Designing an antibody against a helical face of prefoldin subunit alpha

This site on archaeal prefoldin subunit alpha poses a problem of mixed chemistry. Its helices display leucine, valine, isoleucine and methionine right beside acidic, basic and amide side chains. An antibody has to cover the nonpolar patches while giving their polar neighbours either a partner or continued access to water.

The target sequence is: MSGTSKEELYTELKALDEEVKALNSHLERIDEQLSELGSSKRVVNEFSELKKGEELRVLLSSGIYVKAELADTKNLMVNVGANVSVEKTPEEVAKILDSQLVELSGYRESLVGQMRTIIKRIEEIQKEFE

The starting antibody Fv is: VH: EVKLLESGPGLVQPSQTLSLTCTVSGFSLTRYSVSWVRQPPGKGLEWIAAITLLDYEYYNSALKSRLSINRDTSKSQVFLKMNSLQTEDTAIYFCTRSDYLGPLDYWGPGTMVTVSS VL: DIQMTQSPPSLSASLGDKVTITCQASQDISDDLAWYQQKPGKAPRQLIRYATILELGTPSRFSGSGSGRDFSFSISNVASEDIASYYCLQFYYGYTFGAGTKLEIK

Computed backbone of the complex, before any changes:
């Protein structure tokens, strides 16, 4: 009886551990996305300091850049999904990025909470092996 | 009696790989997790890695690309490797125990690692 | 990553004083916080787990309080053996130590 009960608990422990691994991998990807959004917001905020005709380096591919001149200081082209781009001011883009940062941060916090719940369950099961 | 004991090379050169061993007694690695924590001279504590009782590996995100943790439960040993050492990696390295990912309750005495030309 | 802001970085106290050390987390960490004492040249020793629970062998003059983001650690009736550095540790997600507080006796 106790041997069978411990085998069932060990099976549950392994399943919960796999959930923790999956959540942690997901959180790492979310952290990369948050870092990317933060960098985008910084670039957008700095855009308003640029002048028309100012030289920029534009990435073509794998460390290959082309020199370009800034043509428009009022608007950015923003992909809004489905391969559709619209013009938006730097202020409008920053607001969109802020909203996305808030949403993704909230989602991140939710996943951390889920992971913590699973960890607490694992710790409860550990005590039953005693 | 729960005990943990670190062993390592002491002195290593920059760009080399650090290999540390934590030998434990008084508990099983199949029932507890083990972490590595370091402390540069005169500075605070920094957690670096853990391996859980179920063999899941956790790493400090800033160091993850250089770290590898594993274990041999039959020998009661946990191993840490850190690649591409720099002088900033000079520290006392501790191994320490926890429940799955709980607070760190028992500590080894630490082993000093000096990274110097 | 969860940041832990510990203050003050150092303290001087007289024997018998009460001292308080604080840690603030960058997000809600529930009660997943522990306190450690490290005497010079020694490994850290866990004093308190889950913010308020004294480890076996921790003198009752040590106490912890708080939850969420704001945590406090106090030593009442400071004694000479309390000369050490003190660290908080969050273990809600990953592990983050506070920067530490060095306690000296005047």
């Amino acid at each position: 009886m106790s041997g069978t009960s411990k085998e069932e608990l060990y099976t549950e422990l392994k399943a919960l551990d796999e959930e923790v691994k999956a959540l942690n991998s997901h959180l790492e990807r979310i952290d990369e996305q948050l870092s990317e959004l933060g960098s985008s917001k910084r670039v957008v905020n700095e855009f308003s300091e640029l002048k028309k005709g100012e030289e920029l380096r534009v990435l073509l591919s794998s460390g290959i850049y082309v020199k370009a001149e800034l043509a428009d200081t009022k608007n950015l082209m923003v992909n809004v999904g489905a391969n559709v781009s619209v013009e938006k001011t730097p202020e409008e883009v920053a607001k969109i990025l802020d909203s996305q940062l808030v949403e993704l941060s909230g989602y991140r916090e939710s996943l951390v909470g889920q992971m913590r719940t699973i960890i607490k369950r694992i710790e409860e099961i550990q005590k039953e092996f005693e | 009696e729960v005990k943990l004991l670190e062993s390592g090379p002491g002195l290593v050169q920059p760009s080399q790989t650090l290999s540390l061993t934590c030998t434990v007694s008084g508990f099983s690695l199949t029932r507890y997790s083990v972490s590595w924590v370091r402390q540069p001279p005169g500075k605070g504590l920094e957690w670096i890695a853990a391996i859980t009782l179920l063999d899941y590996e956790y790493y400090n995100s800033a160091l993850k690309s250089r770290l590898s943790i594993n274990r041999d439960t039959s020998k009661s040993q946990v191993f840490l490797k850190m690649n591409s050492l720099q002088t900033e990696d000079t520290a006392i390295y501790f191994c320490t125990r926890s429940d799955y990912l709980g607070p760190l309750d028992y500590w080894g005495p630490g082993t000093m690692v000096t990274v110097s030309s | 990553d969860i940041q832990m802001t510990q203050s003050p970085p150092s303290l001087s106290a007289s024997l018998g004083d009460k001292v308080t050390i604080t840690c603030q987390a960058s997000q809600d960490i529930s009660d997943d916080l522990a306190w450690y004492q490290q005497k010079p040249g020694k490994a850290p020793r866990q004093l308190i787990r889950y913010a308020t629970i004294l480890e076996l062998g921790t003198p009752s003059r040590f106490s912890g309080s708080g939850s969420g983001r704001d945590f406090s650690f106090s030593i009442s009736n400071v004694a000479s053996e309390d000369i050490a550095s003190y660290y908080c540790l969050q273990f809600y997600y990953g592990y983050t130590f506070g920067a530490g507080t060095k306690l000296e006796i005047k």

All structures and binding outcomes here are computational estimates, and none has been measured. Numbering runs sequentially along each chain, without an antibody numbering scheme. Antibody residues are marked VH or VL, and unmarked residues belong to the target.

At the start, VH Tyr100 in CDR-H3 lies against Val20, Ile119 and Ile122 and hydrogen bonds to Asp17. In CDR-L3, VL Tyr93 covers Leu27, Val112 and Met115. Salt bridges join VL Asp32 to Arg116 and VH Lys64 to Glu28. Each candidate is built on the running best, initially this design, and compared with it.

The first candidate has phenylalanine in place of VH Tyr56 and proline in place of VL Gly94. Predicted affinity rises. In CDR-H2, the tyrosine rests on Lys21 and hydrogen bonds to Asn24, while phenylalanine gives up that bond and lies against both. Neither glycine nor proline at VL 94 holds a contact with the target, though proline may stiffen CDR-L3. Elsewhere, VL Tyr93 reaches Ile119, VL Gln27 meets Glu109, and the VH Leu101 backbone bonds to Glu123. The credit cannot be divided, and both mutations enter the running best.

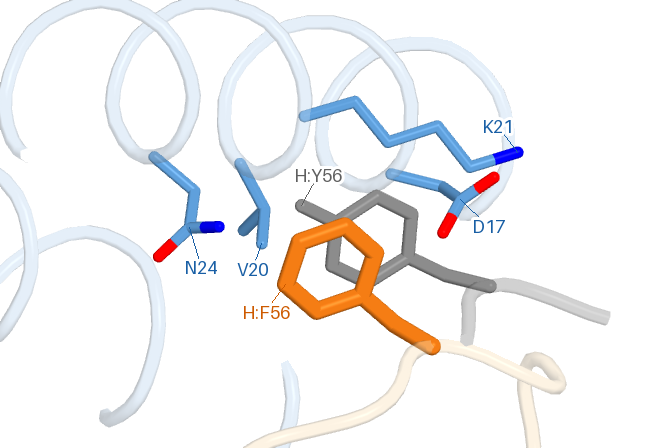
Phenylalanine in place of VH Tyr56 near Val20, Lys21 and Asn24, with the old side chain gray, the new one orange and target residues blue. These views use one predicted model apiece and draw its polar contacts as dashes; the text follows the consensus of the predictions, so the two can differ.

Next comes leucine in place of VH Asp99 in CDR-H3, which is predicted to be helpful. The aspartate touches Glu123 and holds its negative charge close to Glu130. Leucine keeps the Glu123 contact and extends to Gln126 and Lys127. The likely benefit is relief from repulsion, together with a good fit against the carbon stems of these long polar side chains. The leucine is carried forward.

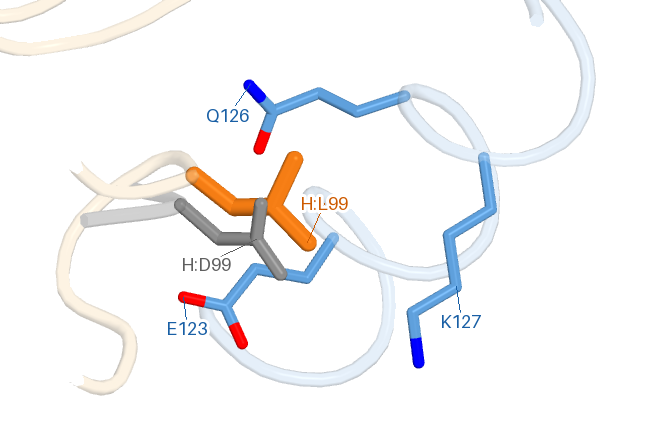
Leucine in place of VH Asp99, with Glu123, Gln126 and Lys127.

With phenylalanine in place of both VH Tyr100 and VL Tyr93, predicted affinity falls sharply. In the running best, each tyrosine sets its ring on nonpolar residues and makes a hydrogen bond, VH Tyr100 to Asp17 and VL Tyr93 to Asn24. Without the two hydroxyls, the antibody cannot be placed reliably on the target. This suggests that at least one hydroxyl matters, without showing which. Both tyrosines stay.

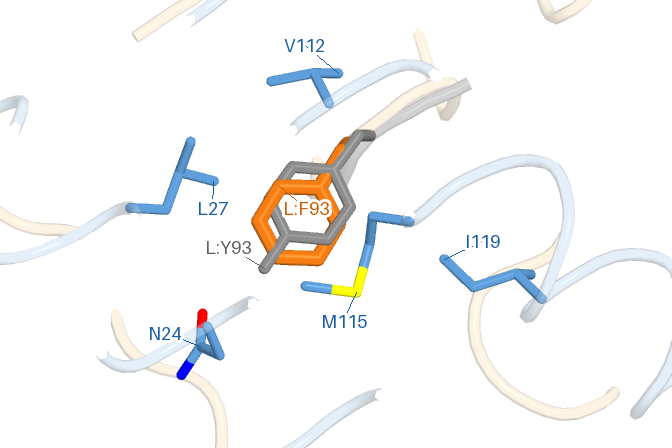
Phenylalanine in place of VL Tyr93, with Asn24, Leu27, Val112, Met115 and Ile119.

Another candidate combines lysine in place of VH Arg31 with tryptophan in place of VH Tyr100. The pair is predicted to be very harmful and is dropped. The CDR-H1 arginine bonds to Gln126 through its own backbone and also bonds to the backbone of Phe129, while the tyrosine fits against Ile119, Ile122 and Glu123. No dependable complex emerges for the mutant. Tryptophan may be too bulky, and lysine offers fewer hydrogen bonding options than arginine, but either could be responsible.

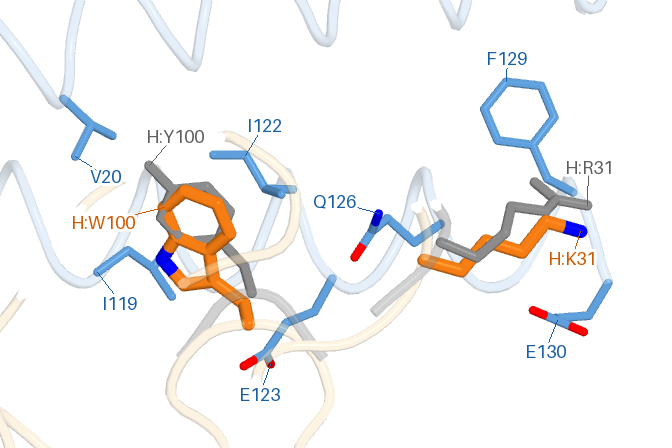
Tryptophan in place of VH Tyr100 and lysine in place of VH Arg31, with Ile119, Ile122, Gln126 and Phe129.

Leucine in place of VL Tyr92, in CDR-L3, lowers predicted affinity. Both side chains lie against Val112 and Arg116, but the neighbouring VL Phe91 now merely touches Arg116 and loses its backbone hydrogen bond to it. A flat ring may position the arginine for that bond better than a branched side chain does. The running best keeps its tyrosine.

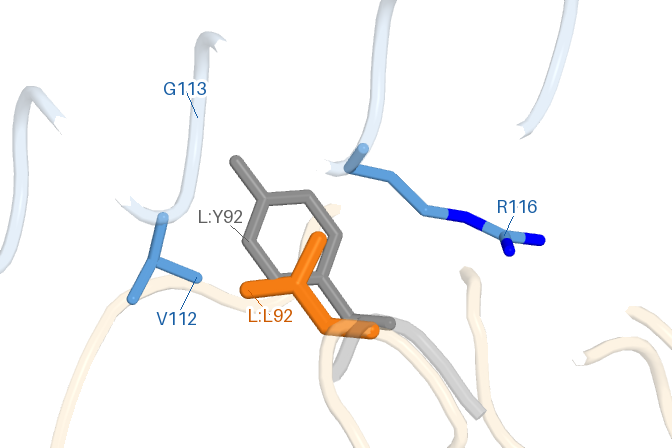
Leucine in place of VL Tyr92, with Val112, Gly113 and Arg116.

The next pairing is tyrosine in place of VH Leu101 and glutamate in place of VL Asp28. Predicted affinity falls, and neither is kept. Locally little changes: the CDR-H3 tyrosine retains the Ile119 contact and the backbone bond to Glu123, and either acid in CDR-L1 only grazes Glu109. Farther away, VH Phe56 and VH Tyr100 gain contact with Val20, but VH Tyr100 leaves Glu123 and VL Asp1 loses its salt bridge to Arg108. The cost may lie in this wider shift, which cannot be assigned to one mutation.

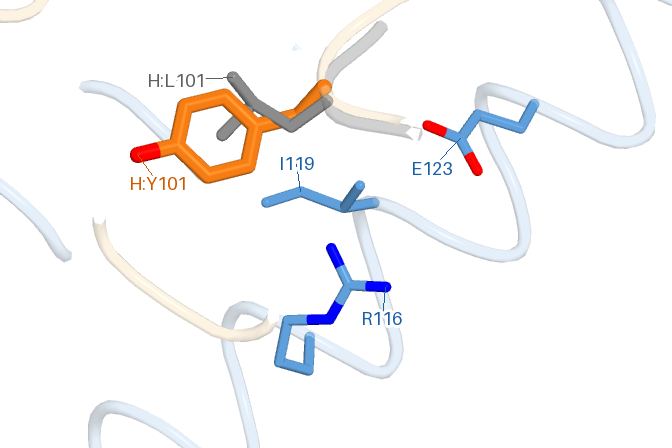
Tyrosine in place of VH Leu101, with Arg116, Ile119 and Glu123.

Isoleucine in place of VH Leu54, together with tyrosine in place of VH Leu99, brings a large fall in predicted affinity. The first leucine sits on Leu13 and Asp17, and the second along Glu123, Gln126 and Lys127. The mutant's placement is too uncertain to supply new contacts. Branching nearer the backbone in CDR-H2 or a large ring in CDR-H3 could each spoil the fit. Both leucines remain.

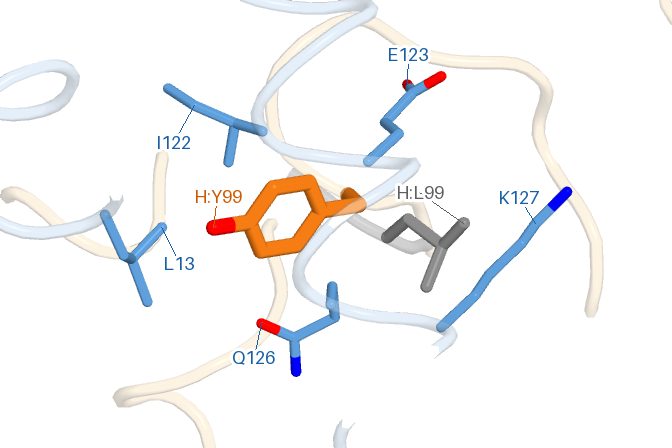
Tyrosine in place of VH Leu99, with Ile122, Glu123, Gln126 and Lys127.

In CDR-L3, phenylalanine in place of VL Tyr92 and valine in place of VL Tyr93 are together predicted to be severely harmful. The original pair spans Leu27, Val112, Met115, Arg116 and Ile119, and the mutant finds no convincing bound arrangement. Valine is much shorter than tyrosine and cannot reproduce its hydrogen bond to Asn24, which makes it a plausible cause, though it is not tested alone. The candidate is set aside.

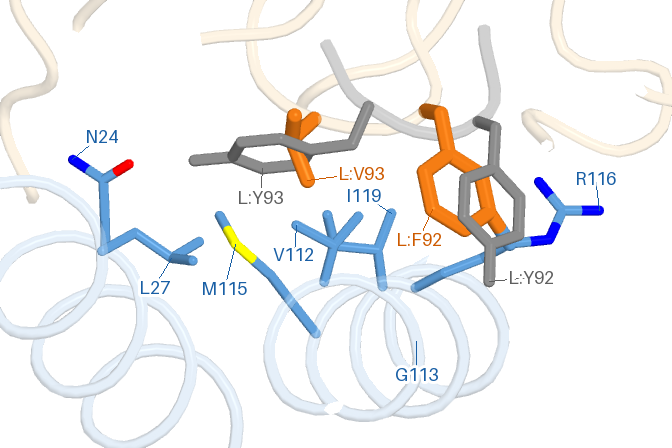
Valine in place of VL Tyr93 and phenylalanine in place of VL Tyr92, with Asn24, Leu27, Val112, Met115 and Arg116.

Arginine in place of VL Tyr50, in CDR-L2, leaves predicted affinity about level. The tyrosine only brushes Arg116 and Glu123, whereas arginine brings positive charge near Arg116 and Lys120. The salt bridge from VL Asp32 to Lys120 and the hydrogen bond from VH Tyr100 to Asp17 disappear, while VH Phe56 gains Val20. These mostly unfavourable changes do not explain the neutral result. The running best stands.

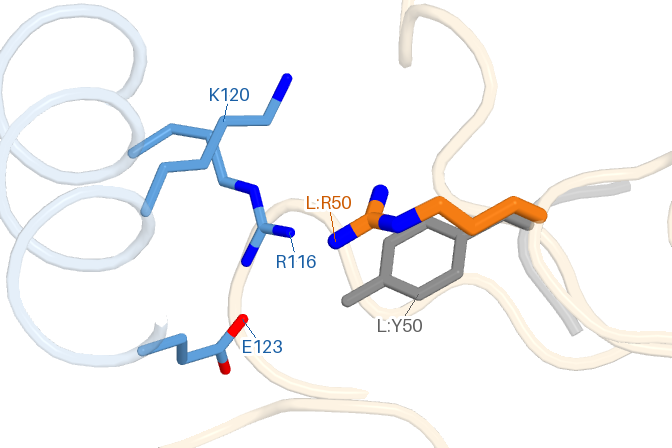
Arginine in place of VL Tyr50, with Arg116, Lys120 and Glu123.

The following candidate carries glutamine in place of VH Phe56 and valine in place of VH Leu99, and predicted affinity falls. Glutamine stays on Lys21 and gains a hydrogen bond to Asp17, but leaves Asn24. The shorter valine no longer reaches Lys127. CDR-H3 also loses backbone bonds from VH Tyr100 to Gln126 and from VH Leu101 to Glu123. The new polar contact apparently cannot repay these losses, and neither mutation is adopted.

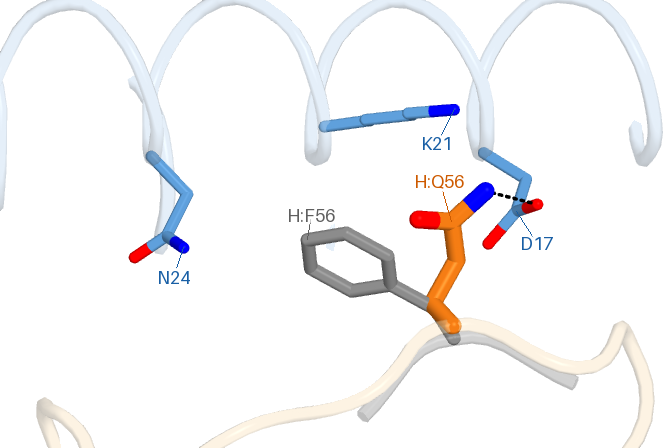
Glutamine in place of VH Phe56, with Asp17, Lys21 and Asn24.

Histidine in place of VH Tyr100 is then combined with leucine in place of VL Tyr92. Predicted affinity falls steeply, with no trustworthy complex, and the pair is rejected. The same leucine alone does less predicted harm and preserves a defined interface, so the extra damage probably involves histidine. Its smaller, more polar ring may be unable to cover Ile119 and Ile122 while also reaching Asp17.

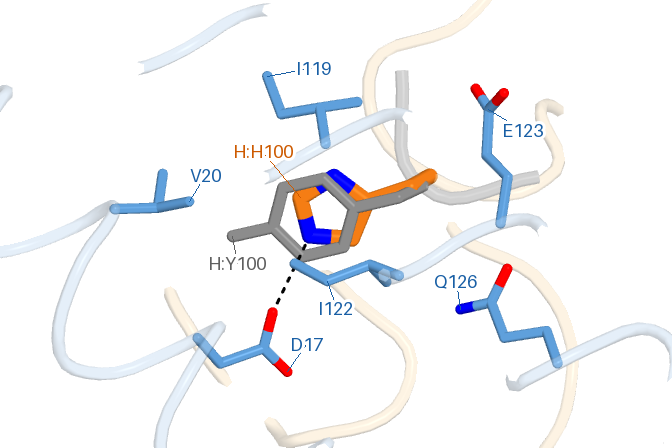
Histidine in place of VH Tyr100, with Asp17, Val20, Ile119 and Ile122.

Valine in place of VH Leu101 and arginine in place of VL Gln27 are predicted to be harmless together, with no clear gain. Valine keeps the contacts with Ile119 and Glu123 and adds a backbone bond to Arg116. In CDR-L1, arginine turns a simple contact with Glu109 into a salt bridge and a hydrogen bond to its backbone. However, VL Asp1 loses its pairing with Arg108, and VH Tyr100 its backbone bond to Gln126. Gains and losses seem to cancel, and the running best is unchanged.

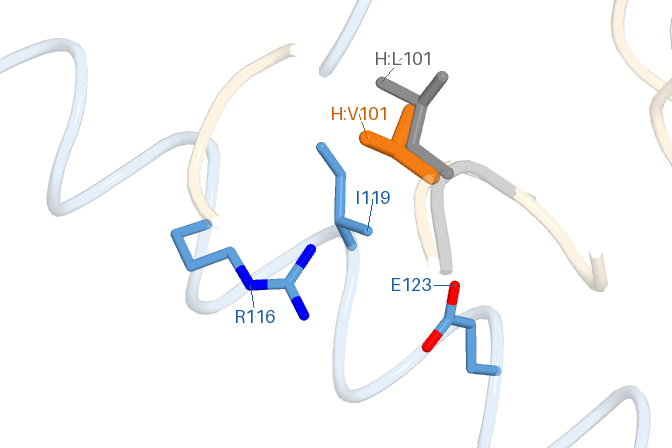
Valine in place of VH Leu101, with Arg116, Ile119 and Glu123.

With valine in place of VH Leu53, in CDR-H2, predicted affinity falls a long way. Leucine rests against Gln126, which valine scarcely reaches. Although nearby residues pick up contacts with Val20 and Asn24, VH Tyr100 loses its hydrogen bonds to Asp17 and Gln126, and VH Leu101 its backbone bond to Glu123. The leucine's length may therefore help to seat CDR-H3, and it is retained.

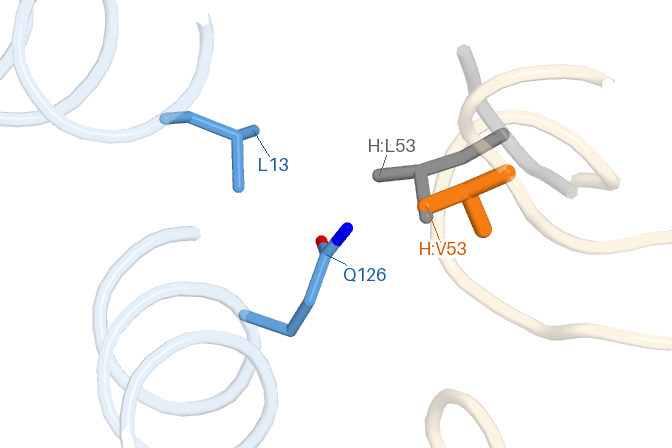
Valine in place of VH Leu53, with Leu13 and Gln126.

Lysine in place of VH Gly102 is predicted to be strongly harmful. This CDR-H3 glycine hydrogen bonds to Glu123 through its backbone, and no reliable binding geometry appears once it is replaced. Lysine could in principle pair with the glutamate, but there may be no room for a side chain, and nearby Lys127 could repel it. The glycine stays.

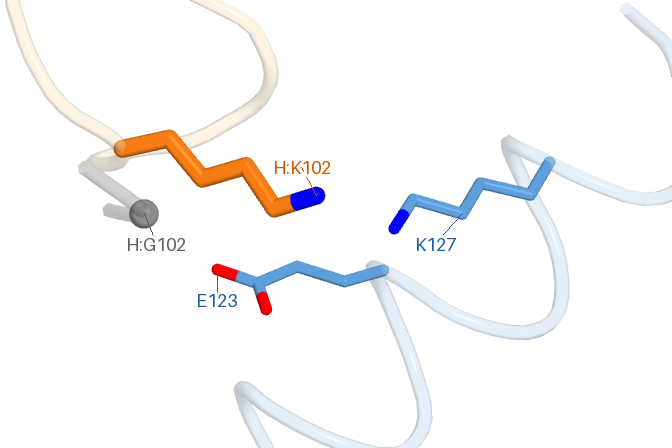
Lysine in place of VH Gly102, with Glu123 and Lys127.

Another candidate has threonine in place of VH Tyr58 and glutamate in place of VH Asp105. Predicted affinity rises. The CDR-H2 tyrosine only skims Val20 and Asn24, and threonine has no lasting target contact, nor does either acid in CDR-H3. The gains appear at neighbouring positions: VH Leu54 meets Lys14 and forms a backbone bond to Lys21, and VH Phe56 reaches Val20. Meanwhile VL Tyr93 leaves Val112. Removing the ring may let CDR-H2 settle closer, but the glutamate could also act indirectly. Both join the running best.

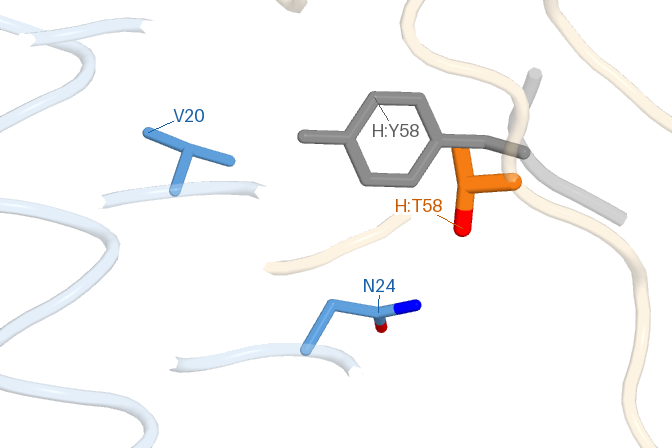
Threonine in place of VH Tyr58, with Val20 and Asn24.

Glutamine in place of VH Leu53 makes little difference to predicted affinity and is not taken up. Like leucine, it lies against Gln126. VH Lys64 gains contact with Glu28, while some other contacts lapse, including the VH Arg31 backbone bond to Gln126. Set beside the valine result, this suggests that the position depends more on reach or shape than on a purely nonpolar side chain.

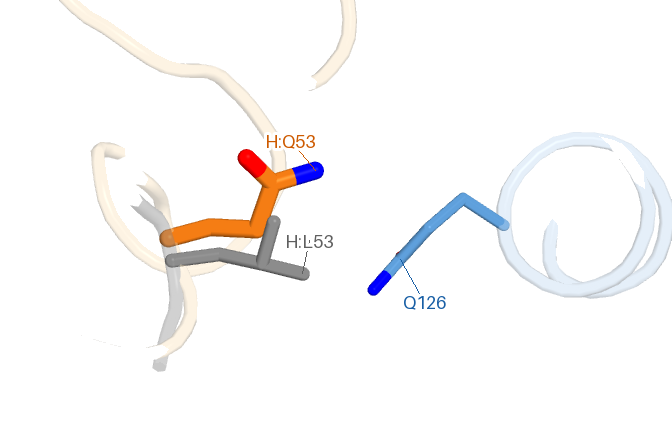
Glutamine in place of VH Leu53, with Gln126.

With lysine in place of VH Glu57 and serine in place of VL Glu55, predicted affinity holds roughly steady. These positions, in CDR-H2 and CDR-L2, make no persistent contact with the target before or after, which probably explains why reversing one charge and removing another is tolerated. Neither mutation is carried forward.

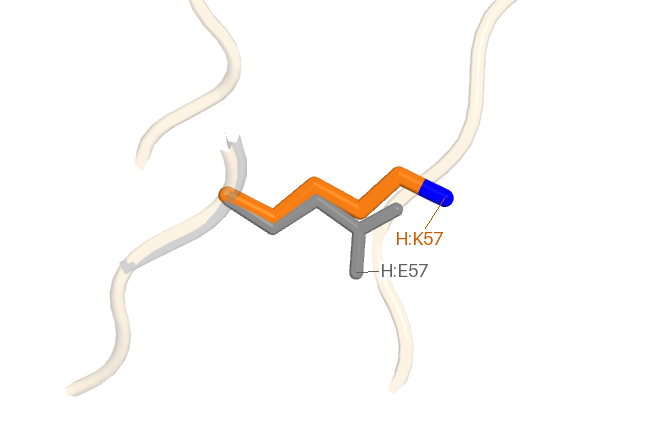
Lysine in place of VH Glu57, with no target residue near enough to be drawn.

The best design overall has phenylalanine in place of VH Tyr56, threonine in place of VH Tyr58, leucine in place of VH Asp99, glutamate in place of VH Asp105 and proline in place of VL Gly94. Its predicted affinity is far above that of the start, and its interface is modelled with confidence.

Its sequence is: VH: EVKLLESGPGLVQPSQTLSLTCTVSGFSLTRYSVSWVRQPPGKGLEWIAAITLLDFETYNSALKSRLSINRDTSKSQVFLKMNSLQTEDTAIYFCTRSLYLGPLEYWGPGTMVTVSS VL: DIQMTQSPPSLSASLGDKVTITCQASQDISDDLAWYQQKPGKAPRQLIRYATILELGTPSRFSGSGSGRDFSFSISNVASEDIASYYCLQFYYPYTFGAGTKLEIK

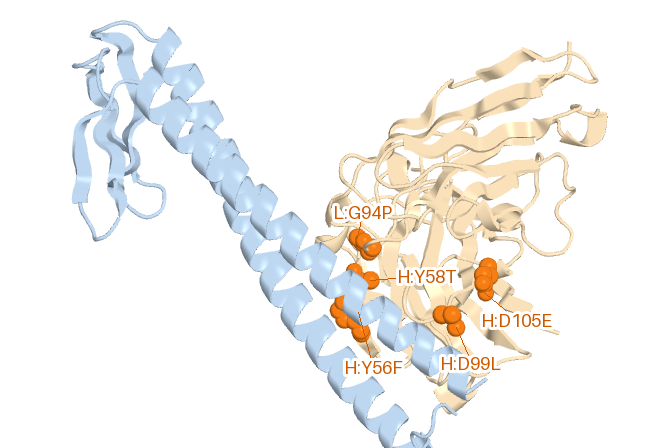
The whole final complex, with the target pale blue, the antibody pale orange and the side chains that differ from the start as orange spheres.

For this target, the predictions favor tyrosines at VH 100 and VL 93, whose rings cover the nonpolar stretch of Val20, Leu27, Met115, Ile119 and Ile122 while they hydrogen bond to Asp17 and Asn24. Every candidate replacing either fares far worse, though each also carries a second mutation. Around them, the predictions favor leucine over an acid at VH 99, a side chain long enough to reach Gln126 at VH 53, and tyrosine over leucine at VL 92. Phenylalanine at VH 56 and threonine at VH 58 are supported only alongside their partner mutations.

The favored design meets the target's charges with the CDR-H3 backbone at Glu123, including glycine at VH 102, and with VL aspartates at Arg108, Arg116 and Lys120. The predictions argue against valine at VH 53, lysine at VH 102 and negative charge near Glu130, and they show no reward for new polar contacts that come at the expense of the CDR-H3 backbone bonds to Glu123 and Gln126.